Side-chain swaps in a minibinder against a yippee-like protein

The starting design is a 90-residue, three-helix minibinder modelled against Protein yippee-like from Mesangiospermae. Every structure and every statement about binding here comes from computation, with nothing measured.

Target sequence: MAEGAVGPRLYCCFKCRNLVSCHDDIVSKTFRANNGRAILFSHAMNIILGPKEDRQLITGVHTIADVYCSDCGELLGWKYWKAYEESQKYKEGKIVLENFKIVKENW

Starting design: MSAAERAANREAKRISAGKDKEYGKEFEKLADRNEEAARNGTLAQLQAVRKEFKKKFAEYAKEVVKLLRKNGLSLKAAKAYSESVLANYQ

Helix 1 lies along the target loop carrying R32 and N34, while helix 2 rests against target I58 and G60. The end of helix 3 and the tail, N88 to Q90, pair with the backbone of target R32 and reach target Y80 and K91. Residues belong to the binder unless marked as the target's.

Trial 1. E35A removes a helix 1 glutamate that forms a salt bridge with target R32 and touches target N34 and N35. In terms of predicted binding, it is a large improvement over the start and becomes the current lead. Alanine retains only the contact with target N34, suggesting that fitting glutamate here costs more than its salt bridge returns.

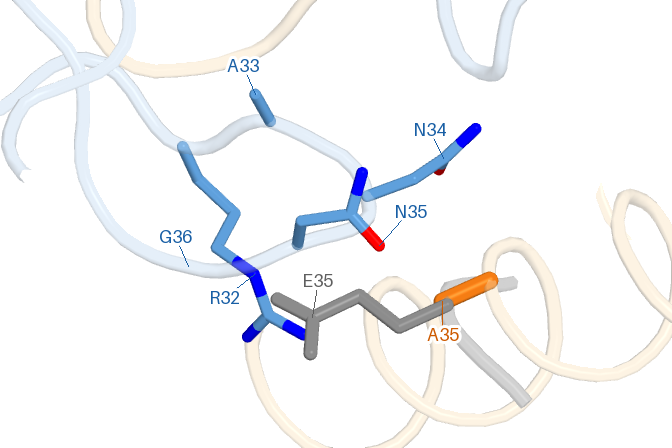
E35A beside target R32 to G36, with the old side chain gray, the new one orange and target residues blue. Dashes in these pictures mark polar contacts in a single prediction; the discussion ignores those that don't recur across predictions.

Trial 2. Q47R replaces a helix 2 glutamine that grazes target Q56. Predicted target engagement is comparable to that of the current lead, which stays. Arginine also only grazes that residue, so its charge apparently finds no partner.

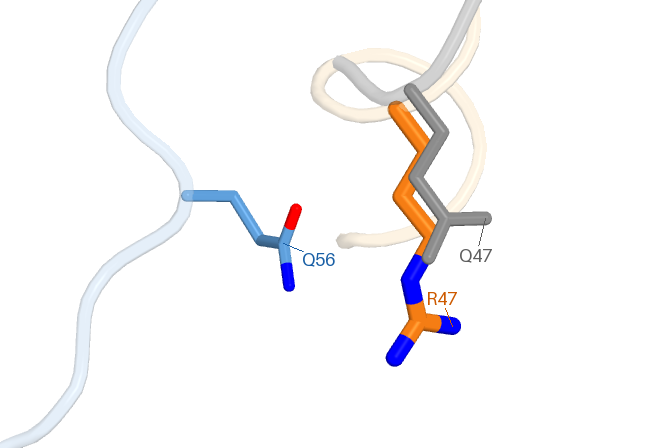
Q47R beside target Q56.

Trial 3. A35M lengthens the helix 1 alanine resting on target N34. The swap is a large predicted loss for binding and is dropped. No reliable bound arrangement emerges, so contacts cannot explain the result, although crowding against the target loop is plausible.

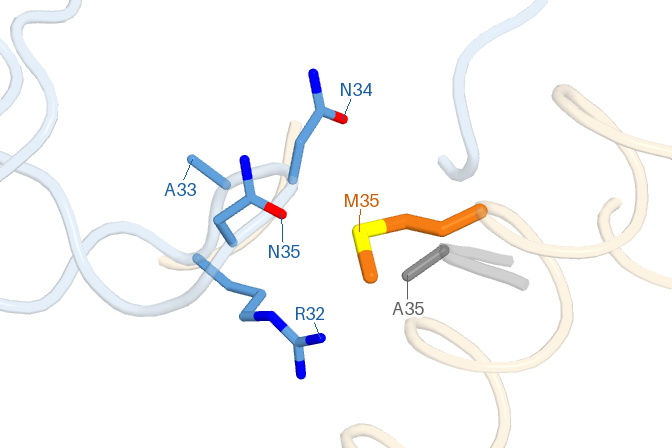
A35M beside target R32 to N35.

Trial 4. L30F puts an aromatic ring in place of a helix 1 leucine at the fringe of target I58. For predicted binding, this is a step backward from the current lead. Phenylalanine remains marginal, and V49 loses contact with target I58. The ring may disturb how the helices sit together, but the contacts do not settle this.

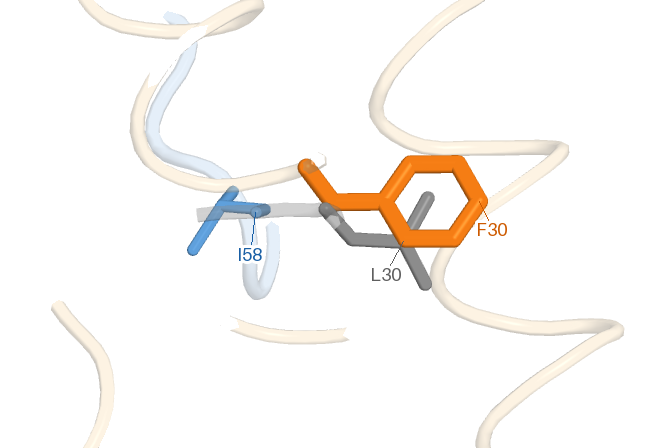
L30F beside target I58.

Trial 5. A4E adds a charge early in helix 1, where alanine has no consistent target contact. Modelled engagement matches that of the current lead, and the swap is not kept. Glutamate likewise stays clear of the interface.

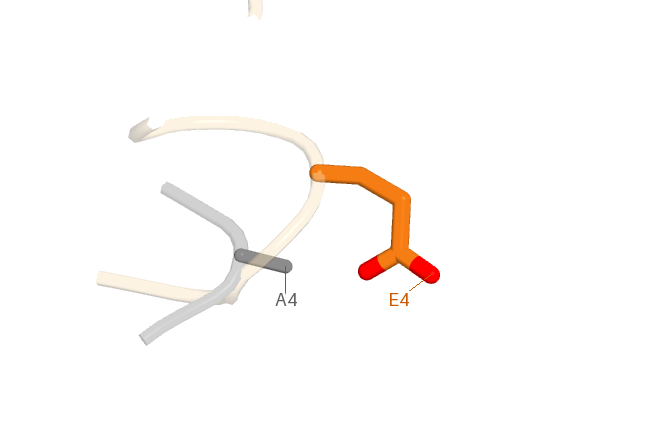
A4E, with no target residue near enough to draw.

Trial 6. A35L places a branched side chain where alanine meets target N34. It is a predicted loss for binding, so alanine stays. Leucine keeps that contact, but V49 leaves target I58 and Q90 loses its backbone hydrogen bond to target R32. With glutamate, methionine and leucine all trailing alanine, space here appears tight.

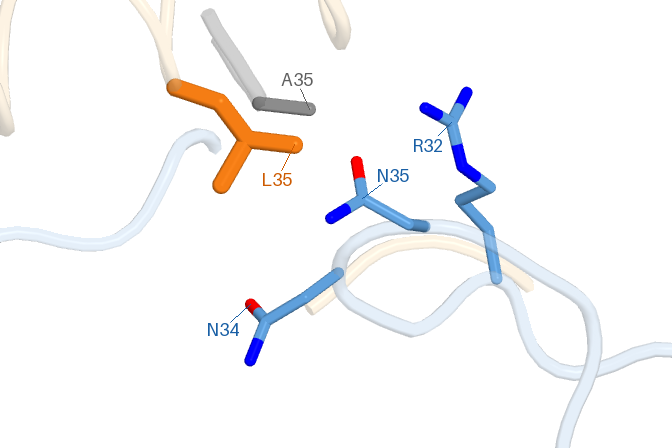
A35L beside target R32, N34 and N35.

Trial 7. A31M extends a helix 1 alanine that touches target R32. In predicted binding it improves on the current lead, and it is carried forward. Methionine reaches target A33 and I58 as well as R32. Its flexible, nonpolar chain probably fills the space between the two target loops, outweighing the packing lost by V49 and Q90.

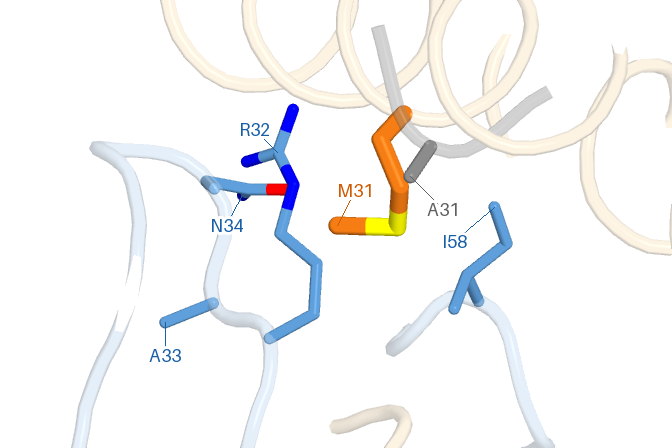
A31M beside target R32, A33, N34 and I58.

Trial 8. N34I replaces the binder's helix 1 asparagine, which hydrogen-bonds to the target's N34 and lies against target I58. Predicted engagement falls far below that of the current lead. The variant cannot be placed on the target with confidence. Isoleucine has no side-chain hydrogen-bonding groups and branches close to the backbone, either of which could be responsible.

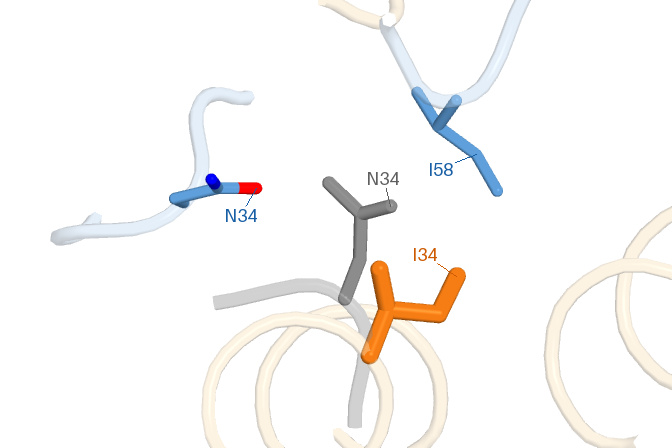
Binder N34I beside target N34 and I58.

Trial 9. M31G removes the side chain spanning target R32, A33 and I58. The result is a large predicted loss, and methionine stays. Glycine only skims target N34 and I58. The salt bridges from E28 to target R37 and from D32 to target R32 disappear, as does the hydrogen bond of binder N34. Lost packing and a more flexible helix probably both contribute.

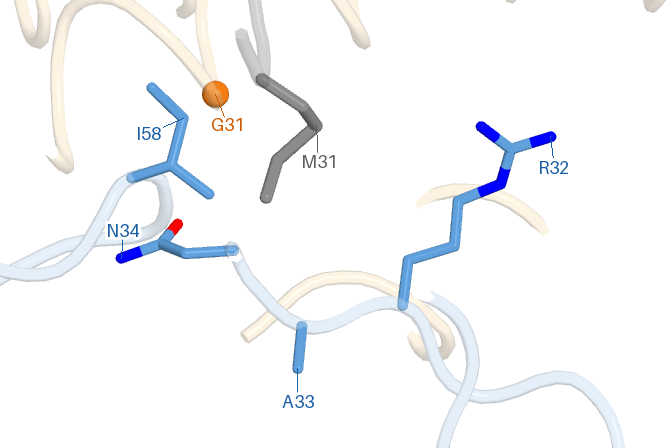
M31G beside target R32, A33, N34 and I58.

Trial 10. N88Q lengthens a helix 3 asparagine that hydrogen-bonds to target S28 and T30. In predicted binding it is neither a gain nor a loss, and the current lead stands. Glutamine gives up both bonds but keeps the backbone pairing with target R32, which may be the more important interaction.

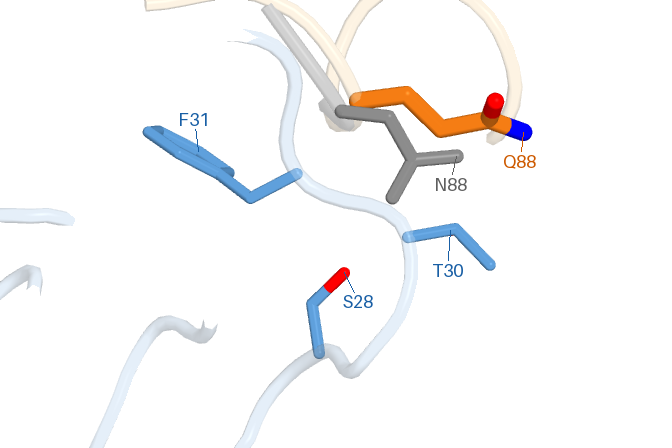
N88Q beside target S28, T30 and F31.

Trial 11. A38D introduces an acid in helix 1, where alanine brushes target N34. Computed engagement is comparable to that of the current lead, so alanine remains. Aspartate stays peripheral, and added contacts from Q90 to target F31 and N34 bring no evident benefit.

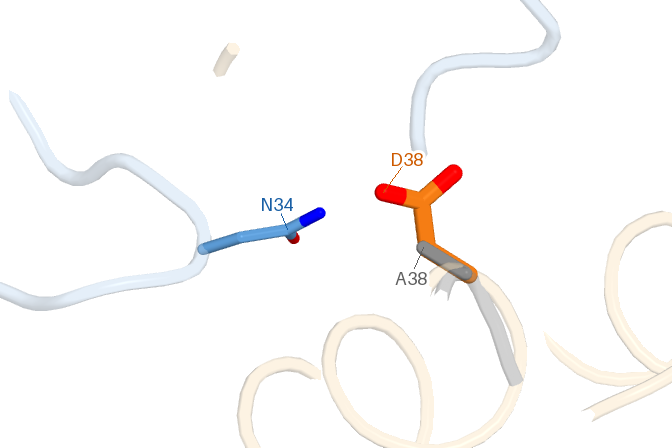
A38D beside target N34.

Trial 12. R50S shortens a helix 2 arginine that hydrogen-bonds to target Q56 and touches target G60. It is a predicted gain for binding and joins the current lead. Serine still bonds to target Q56, and it both touches target I58 and hydrogen-bonds to its backbone. Q47 meets target Q56, V49 returns to target I58, and K54 forms a salt bridge with target E85. Helix 2 seems to settle more closely without the arginine.

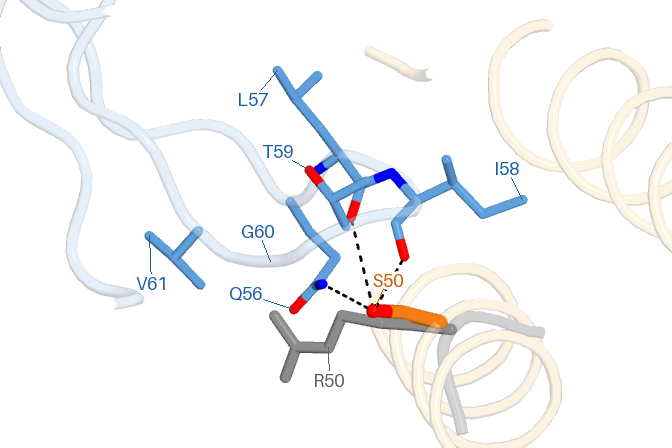
R50S beside target Q56 to V61.

Trial 13. L86V trims a helix 3 leucine in slight contact with target T59, S87 and Q88. Predicted binding is neither better nor worse, and the current lead is unchanged. Valine makes similarly faint contact with target T59, Q88 and Y90, consistent with a position at the rim.

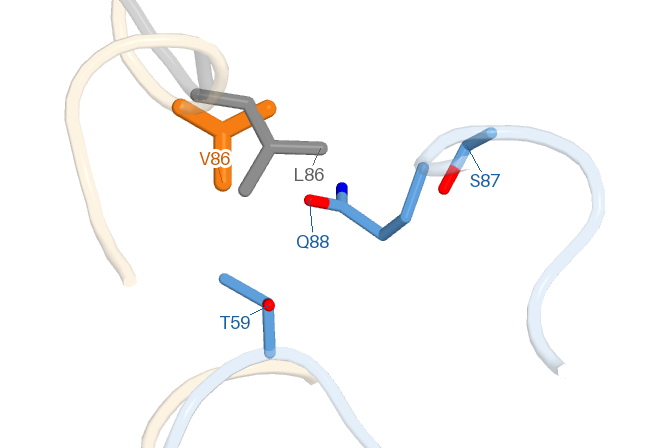
L86V beside target T59, S87 and Q88.

Trial 14. S50F replaces the serine bonded to target Q56 and I58 with a large ring. Expected engagement is level with the current lead, which keeps serine. Phenylalanine lies across target Q56, I58, T59, G60 and E85, apparently trading hydrogen bonds for packing. Arginine's drawback is therefore unlikely to be size alone, and may be its charge or its failure to pack against target I58.

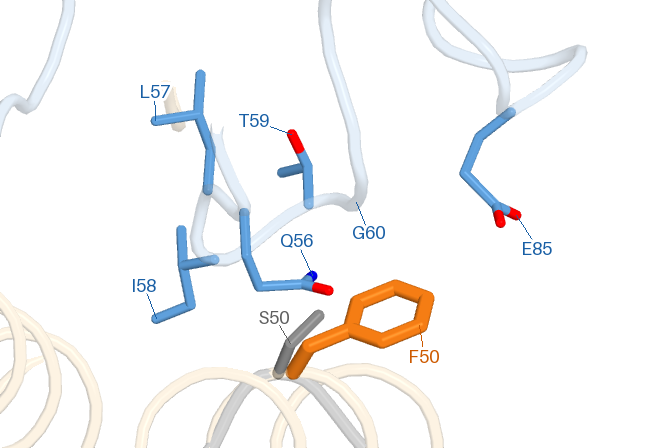
S50F beside target Q56 to G60 and E85.

Trial 15. Y89F removes the hydroxyl from a tail tyrosine that rests on target R32 and bonds through its backbone to target K91. The swap is predicted to be binding-neutral and is not adopted. Both contacts persist, suggesting that the hydroxyl is dispensable.

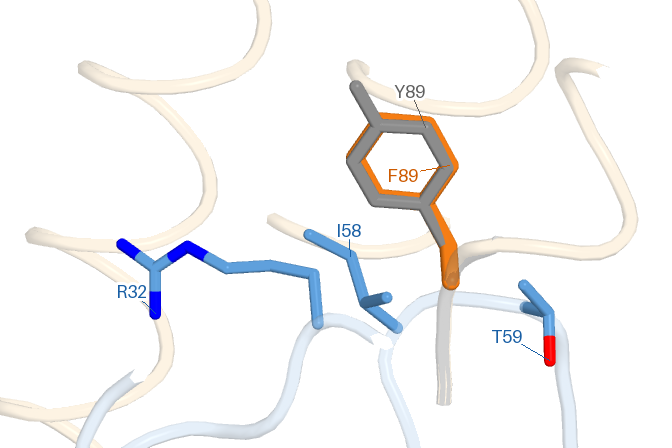
Y89F beside target R32, I58 and T59.

Trial 16. N88D puts a charge in place of the asparagine that now bonds to target T30 and pairs with the backbone of target R32. Predicted binding neither rises nor falls, and asparagine stays. Aspartate keeps these contacts and adds target S28 and F31, while D32 loses its salt bridge to target R32. The changes may offset one another, or this position may simply tolerate varied polar residues.

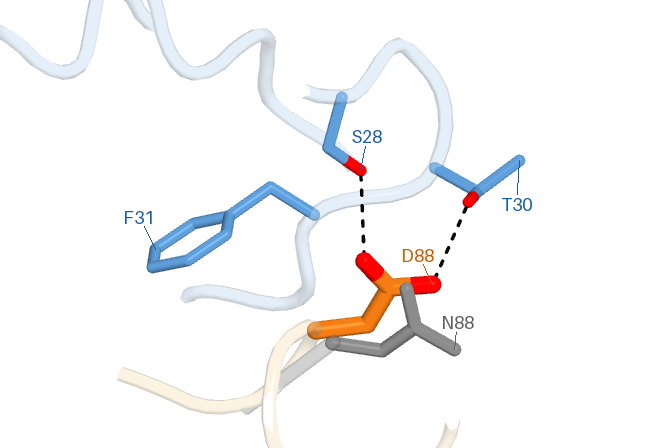
N88D beside target S28, T30 and F31.

Trial 17. Q90V replaces the terminal glutamine, which touches target A33 and L57, hydrogen-bonds to target N34, and bonds through its backbone to target R32, T59, Y80 and K91. Modelled engagement is reduced relative to the current lead. Valine packs against target F31, A33 and W78, but the bonds to target N34, Y80 and K91 are gone. Nonpolar contact seems a poor substitute for this polar network.

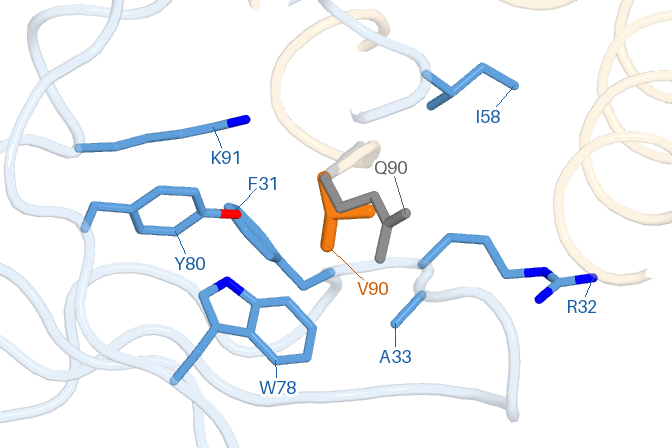
Q90V beside target F31, R32, A33, I58, W78, Y80 and K91.

Trial 18. M31R puts a positive charge where methionine covers target R32, A33 and I58. It is a predicted loss for binding and is set aside. Arginine hydrogen-bonds to the backbone of target A33 and N34 but loses methionine's packing, and the salt bridge from D32 to target R32 breaks. Length without nonpolar character appears insufficient, especially beside a target arginine.

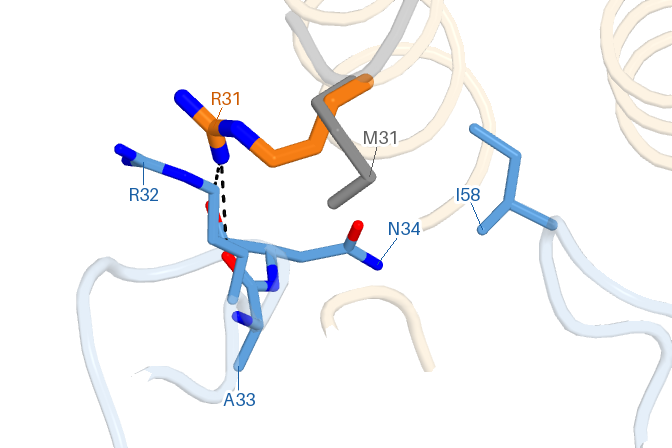
M31R beside target R32, A33, N34 and I58.

Trial 19. L46Q replaces a helix 2 leucine lying against target Q56. In terms of predicted binding, it is level with the current lead, which stands. Glutamine makes the same contact, so a polar residue seems acceptable here, even though V49 slips off target I58.

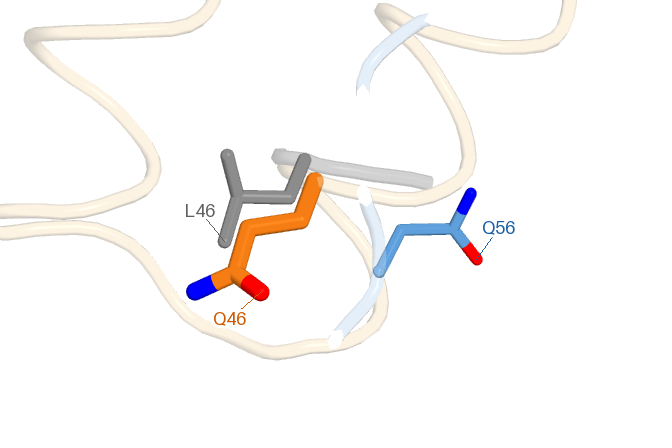
L46Q beside target Q56.

The best design overall is A31M+E35A+R50S. Its interface is modelled with confidence, and it is predicted to bind far better than the start.

Final design: MSAAERAANREAKRISAGKDKEYGKEFEKLMDRNAEAARNGTLAQLQAVSKEFKKKFAEYAKEVVKLLRKNGLSLKAAKAYSESVLANYQ

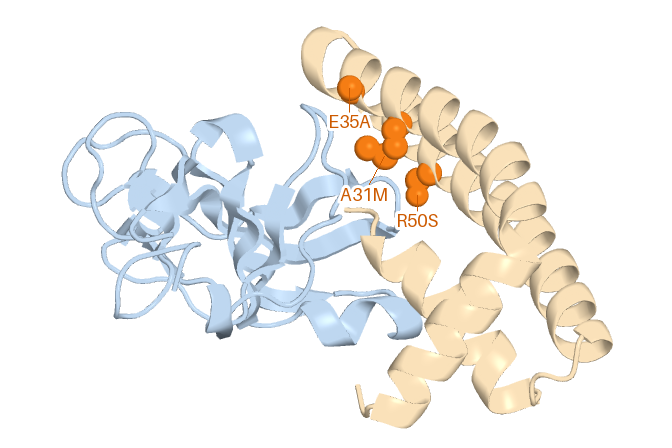
The final complex, with the target pale blue, the binder pale orange and the side chains of A31M+E35A+R50S as orange spheres.

The predictions favor a close fit to the target's R32 to N34 loop and to target I58. On helix 1, this means a long nonpolar residue such as methionine at 31, a hydrogen-bonding asparagine at 34 and a small alanine at 35, with E28 and D32 facing target R32. On helix 2, serine or phenylalanine at 50 joins V49 and F53 around target I58. At the C terminus, they favor glutamine at 90 and backbone pairing with target R32, while accepting asparagine, glutamine or aspartate at 88 and tyrosine or phenylalanine at 89. The swaps tried at 4, 38, 46, 47 and 86 matter little. The predictions argue against bulk at 35, glycine or arginine at 31, isoleucine at 34, phenylalanine at 30, arginine at 50 and valine at 90.